# Mutating an antibody Fv against a cyanobacterial four helix bundle protein

Target, a four helix bundle protein from Cyanobacteriota: MDDSLQQQSFEFALSIVRLYKKLQARQELIISPQLLRSGTRIGLLIEEAFVAPVPQQSKQIDIAKQEARETYYWLRLLQASRLADVDVTPEITQVKQLLHLIAERESPRESSGKSSSKSSSKSLTTGN

Starting Fv, numbered sequentially along each chain: VH: QVQLQQSGAELAKPGASVNLSCKASGYGFIVLNMHWVKQRPGQGLEWIGYIDPFDGRISYNQQFKDKATLTADKSSSTAYMQLSRLTYEDSSVYYCARNSYSRRNTGKYLAVWGTGTTVTVSS VL: DVLMTQIPLSLPVSLGDQASISCRSSQNLLGSDGNNKLEWYLQKPGQSPKLLIYKASNRASGVPDRFSGSGSGTDFTLKISRVEAEDLGVYYCFQSLSYPRTFGSGTKLEIK

All structures and effects described here were computed, and none was confirmed by experiment.

## Step 1: VH p.Arg103Thr

The first mutation put threonine in place of VH Arg103, a CDR-H3 residue that formed a salt bridge with target Glu11 and a backbone hydrogen bond with target Gln94. The variant scored below the starting design, which remained the template. Its placement on the target was uncertain, but threonine was probably too short to fill the space arginine had occupied.

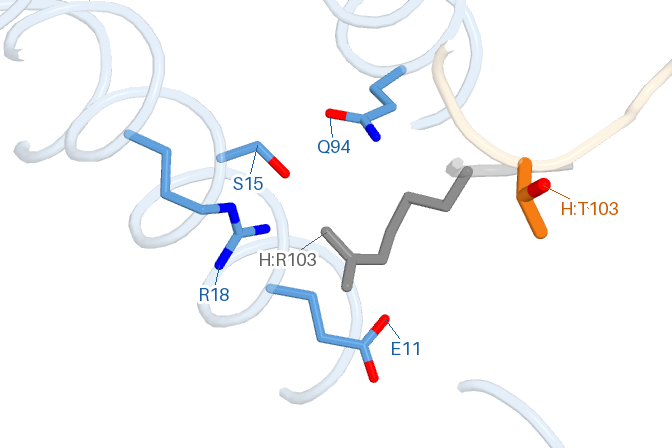
VH p.Arg103Thr overlaid on the template pose near target Glu11 and Gln94, with the old side chain gray, the new one orange and target residues blue. These views use one predicted model apiece and draw its polar contacts as dashes; the text counts only contacts that most of the models share.

## Step 2: VH p.Arg104Val

Next in the loop, VH Arg104 lay near target Arg18, pairing two positive charges. Changing it to valine was predicted to diminish binding and was not kept. No reliable complex emerged, and the original contact did not explain the loss, since removing a like charge should have eased repulsion.

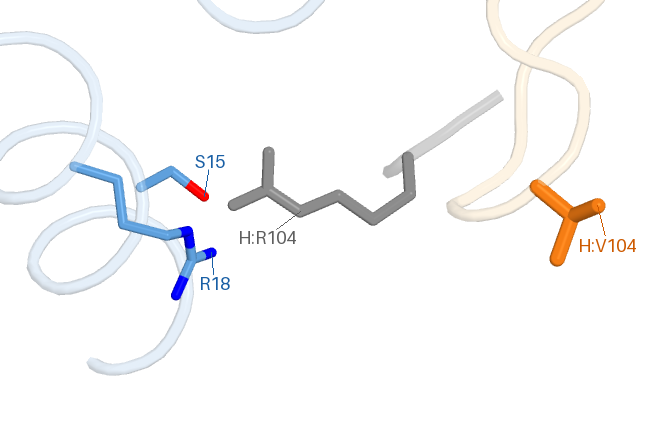
VH p.Arg104Val overlaid on the template pose beside target Ser15 and Arg18.

## Step 3: VH p.Val31Met, p.Asn33Tyr and p.Arg57Trp

In CDR-H1, VH Val31 rested against target Lys96, Gln97 and His100, while VH Asn33 grazed that lysine. In CDR-H2, VH Arg57 hydrogen-bonded to target Tyr72 and lay against the like-charged target Arg76.

Predicted affinity was lower for the triple mutant, so the template stood. The binding mode was unresolved. Three bulkier side chains may have crowded the interface, though none could be singled out.

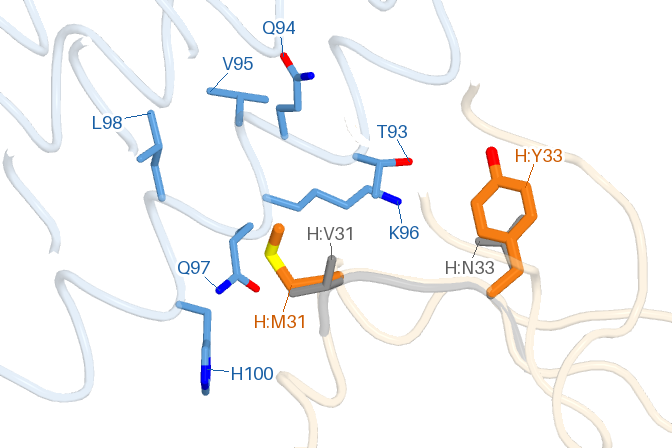
VH p.Val31Met and p.Asn33Tyr overlaid on the template pose near target Lys96, Gln97 and His100.

## Step 4: VH p.Arg103Phe

Phenylalanine now replaced VH Arg103, the partner of target Glu11 and Gln94. This variant was predicted to bind more tightly and became the template.

The ring nestled against target Gln8, Glu11, Phe12, Gln94 and Gln97, and the backbone hydrogen bond to Gln94 survived. The Fv shifted, and VH Val31 lost its packing against target Lys96. Broad surface contact apparently outweighed the lost salt bridge, which would also explain why the small threonine had fared poorly.

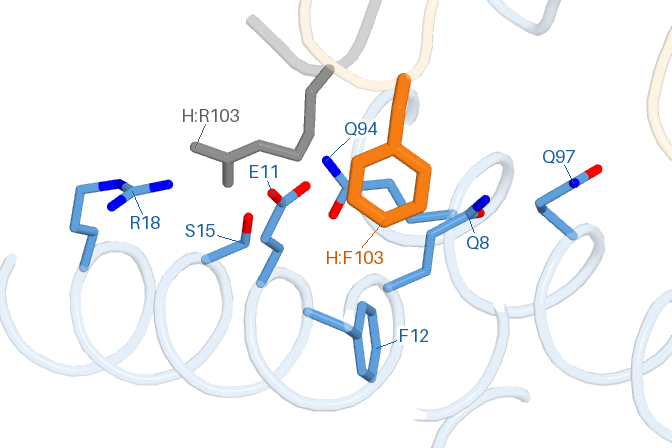
VH p.Arg103Phe among target Gln8, Glu11, Phe12, Gln94 and Gln97.

## Step 5: VH p.Asp52Asn

VH Asp52, in CDR-H2, formed a salt bridge with target Lys96. Asparagine offered almost the same shape without the charge. The mutation was predicted to be severely damaging and was discarded. No dependable pose was found, but so large a loss from so small a change suggested that the negative charge itself mattered.

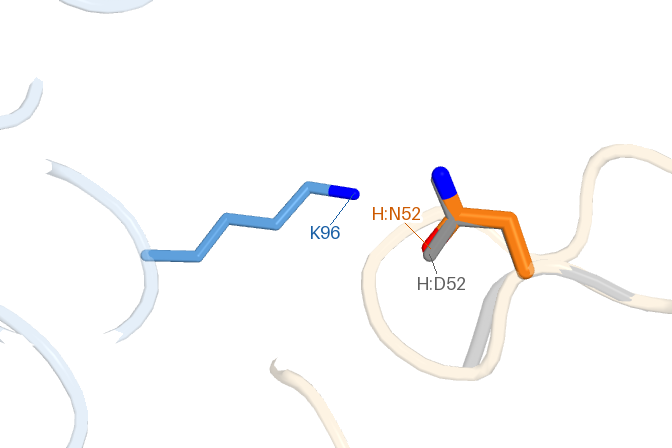
VH p.Asp52Asn overlaid on the template pose next to target Lys96.

## Step 6: VH p.Ser102Arg

Arginine was introduced at VH Ser102, a CDR-H3 residue with no persistent target contact. The variant scored far below the template and was dropped. Its pose was uncertain, and no lost contact accounted for the result. A long, charged side chain may have disturbed the loop beside VH Phe103.

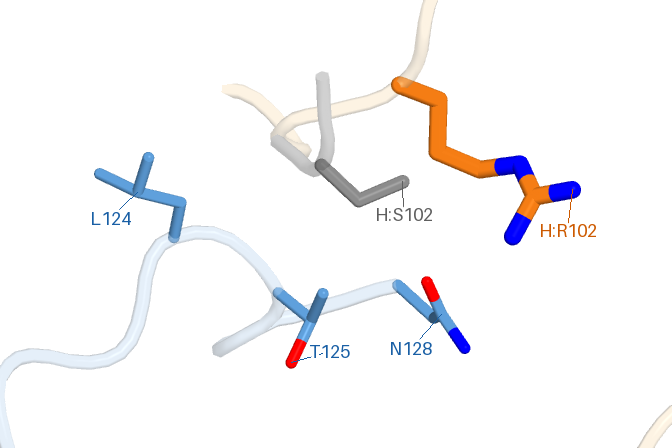
VH p.Ser102Arg overlaid on the template pose, with target Leu124, Thr125 and Asn128.

## Step 7: VH p.Tyr101Phe, p.Arg104Pro and p.Thr106Ser

Three CDR-H3 residues changed at once. VH Tyr101 and VH Thr106 both leaned on target Thr93, whereas VH Arg104 had no lasting partner in this template.

The combination was predicted to bind much more weakly and was set aside. It could not be placed reliably on the target, and this step alone could not separate the three effects.

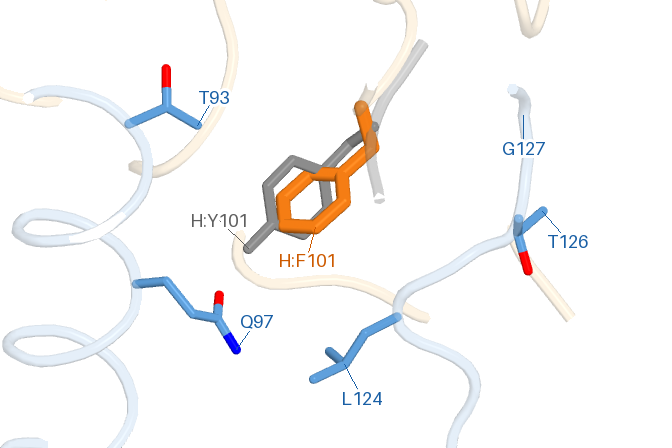
VH p.Tyr101Phe from the triple mutant, overlaid on the template pose near target Thr93 and Gln97.

## Step 8: VH p.Tyr101Phe

Here the only change was removal of the hydroxyl from VH Tyr101, whose side chain lay against target Thr93. The mutation was predicted to boost binding greatly, and it entered the template.

In a shifted pose, VH Phe101 touched both target Thr93 and Gln97, and VH Phe103 also reached target Leu98. Losing a hydroxyl that had no hydrogen-bonding partner on the target may have let the loop settle more closely. The loss in step 7 therefore seemed to require one or both of the accompanying mutations.

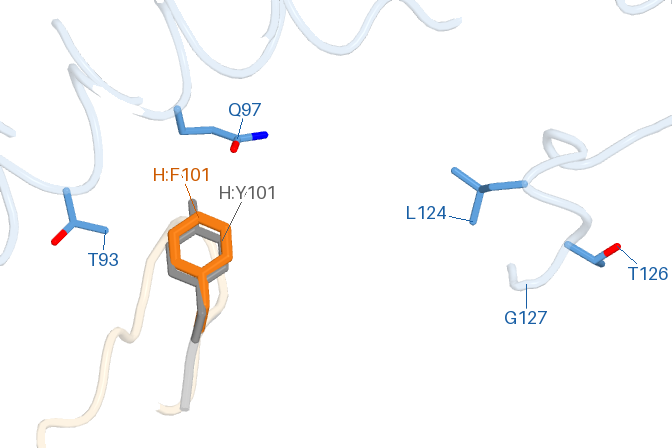
VH p.Tyr101Phe beside target Thr93 and Gln97.

## Step 9: VH p.Ile30Met, p.Val31Phe and p.Arg57Thr

VH Ile30 packed against target His100. VH Val31 touched target Gln97 and His100 and now made a backbone hydrogen bond with target Lys96, while VH Arg57 still lay against target Arg76.

With all three replaced, predicted affinity was far lower, and the template was retained. No trustworthy pose emerged. As in step 3, enlarging VH residue 31 might have caused crowding, but both variants also lacked VH Arg57, so the cause stayed open.

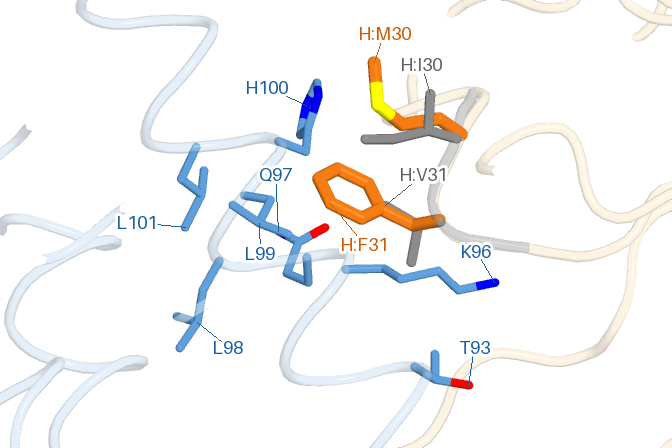
VH p.Val31Phe and p.Ile30Met overlaid on the template pose near target Lys96, Gln97 and His100.

## Step 10: VH p.Thr106Ser

This mutation removed a methyl group from VH Thr106, which rested on target Thr93. The variant scored below the template and was not adopted.

Serine only brushed target Thr93, suggesting that the methyl had supplied useful packing. The Fv also moved, and VH Val31 exchanged its backbone hydrogen bond with target Lys96 for a packing contact.

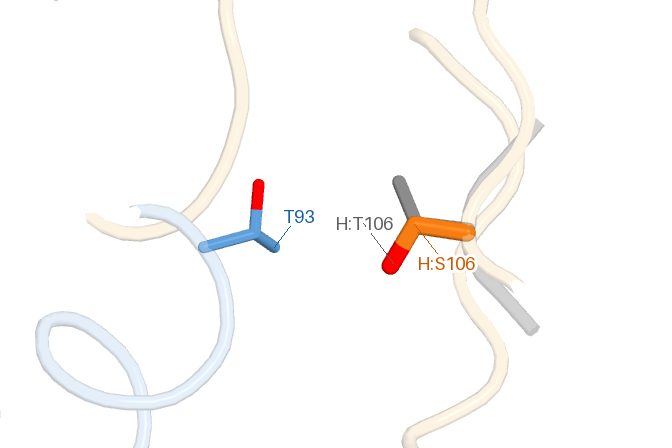
VH p.Thr106Ser next to target Thr93.

## Step 11: VH p.Arg104Pro, VH p.Thr106Ser and VL p.Ser32Lys

In the current template, VH Arg104 formed a salt bridge with target Glu11, and VH Thr106 sat against target Thr93. VL Ser32, in CDR-L1, had no regular target contact. Together the three mutations were predicted to be advantageous, and all were carried forward.

VL Lys32 formed a salt bridge with target Asp85. VH Pro104 packed against target Gln94 and made a backbone hydrogen bond with it, while VH Phe103 lost its own bond to that residue and its contact with target Leu98. VH Ser106 lightly touched target Pro90 and Thr93, and VH Val31 made the same exchange as in step 10.

This design differed from the low-scoring variant of step 7 only by VL Lys32. That comparison pointed to the lysine as decisive in this background, probably because its salt bridge added an anchor on a target loop. The separate value of the proline remained unknown.

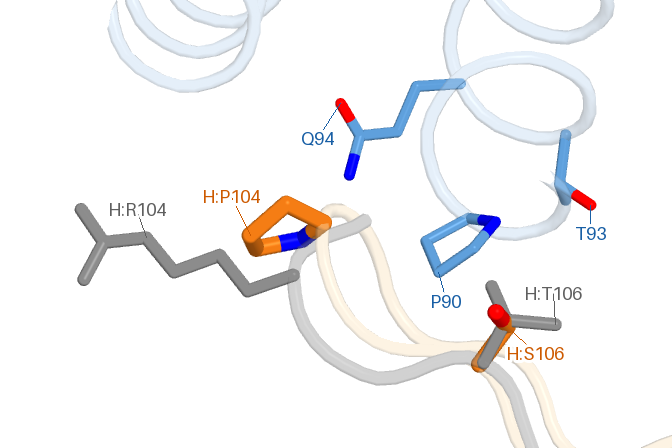
VH p.Arg104Pro and p.Thr106Ser near target Pro90, Thr93 and Gln94, with the previous binder overlaid on the new pose.

## Step 12: VH p.Ile30Asp

Aspartate replaced VH Ile30, which lay against target His100. The variant was predicted to bind far more weakly and was rejected. Although its pose was unresolved, a short, charged side chain was probably a poor substitute for nonpolar packing on the histidine ring.

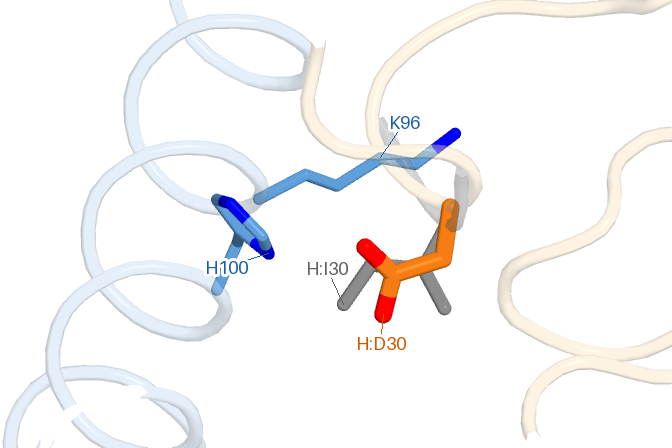
VH p.Ile30Asp overlaid on the template pose near target Lys96 and His100.

## Step 13: VH p.Ile30Leu

The same VH Ile30, still in contact with target His100, was exchanged for its isomer leucine. This was predicted to diminish binding sharply, leaving the template unchanged, and again no pose was dependable. Leucine preserved size and hydrophobicity, so the position seemed to need isoleucine's shape, with its branch next to the backbone. Aspartate and the methionine of step 9 also lacked that branch.

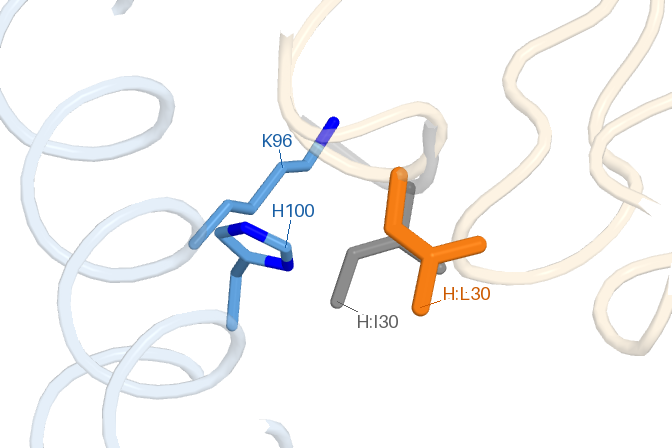
VH p.Ile30Leu overlaid on the template pose beside target Lys96 and His100.

## Step 14: VL p.Asn36Thr

Threonine replaced VL Asn36, a CDR-L1 residue that made no consistent contact with the target. The mutation was predicted to be tolerated, scoring about level with the template, and was not retained. The pose shifted, but threonine found no steady partner either, which fitted a position outside the interface.

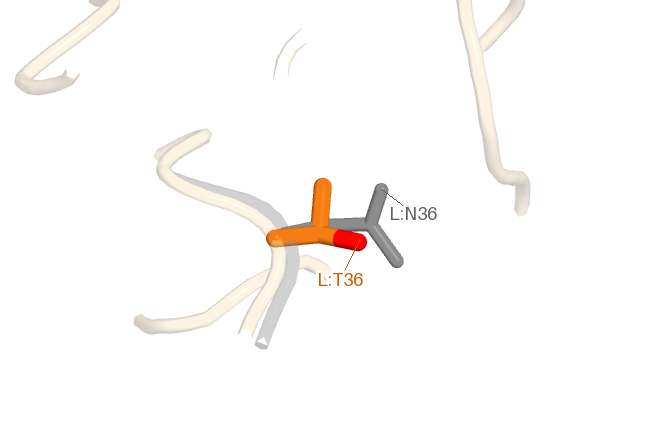
VL p.Asn36Thr, with the previous binder overlaid on the new pose and no target residue close enough to be drawn.

## The resulting design and the target's preferences

The best design came from step 11. It carried VH p.Tyr101Phe, p.Arg103Phe, p.Arg104Pro and p.Thr106Ser with VL p.Ser32Lys, and it scored far above the starting Fv with a confidently modelled interface.

Final Fv: VH: QVQLQQSGAELAKPGASVNLSCKASGYGFIVLNMHWVKQRPGQGLEWIGYIDPFDGRISYNQQFKDKATLTADKSSSTAYMQLSRLTYEDSSVYYCARNSFSFPNSGKYLAVWGTGTTVTVSS VL: DVLMTQIPLSLPVSLGDQASISCRSSQNLLGKDGNNKLEWYLQKPGQSPKLLIYKASNRASGVPDRFSGSGSGTDFTLKISRVEAEDLGVYYCFQSLSYPRTFGSGTKLEIK

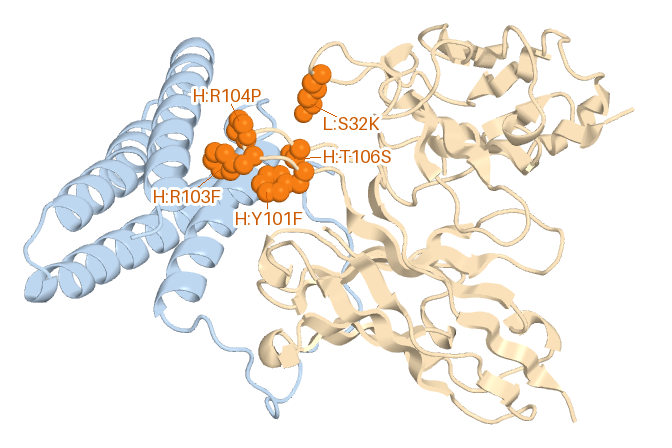
The whole final complex, with the target pale blue, the binder pale orange and the side chains that differ from the start as orange spheres.

The predictions favored phenylalanine at two CDR-H3 positions: VH 101 against target Thr93 and Gln97, and VH 103 across target Gln8, Glu11, Phe12, Gln94 and Gln97. They also favored isoleucine at VH 30 against target His100, a negative charge at VH 52 for target Lys96, and lysine at VL 32 for target Asp85.

Other modelled contacts were never changed in isolation. VH Val31 packed against target Lys96, Gln97 and His100, and VH Phe54 against target Tyr72, Lys96 and Leu99. VH Asp55 hydrogen-bonded to target Tyr72, VH Arg57 lay against target Arg76, and VH Lys108 paired with target Asp87.

The predictions argued against neutralizing VH Asp52, reshaping VH Ile30, putting arginine at VH 102 or shrinking VH 103 to threonine. Valine at VH 104 and serine at VH 106 each scored below their templates as single changes, and the pairing of VH Pro104 with VH Ser106 was favored only when VL Lys32 was present to reach target Asp85.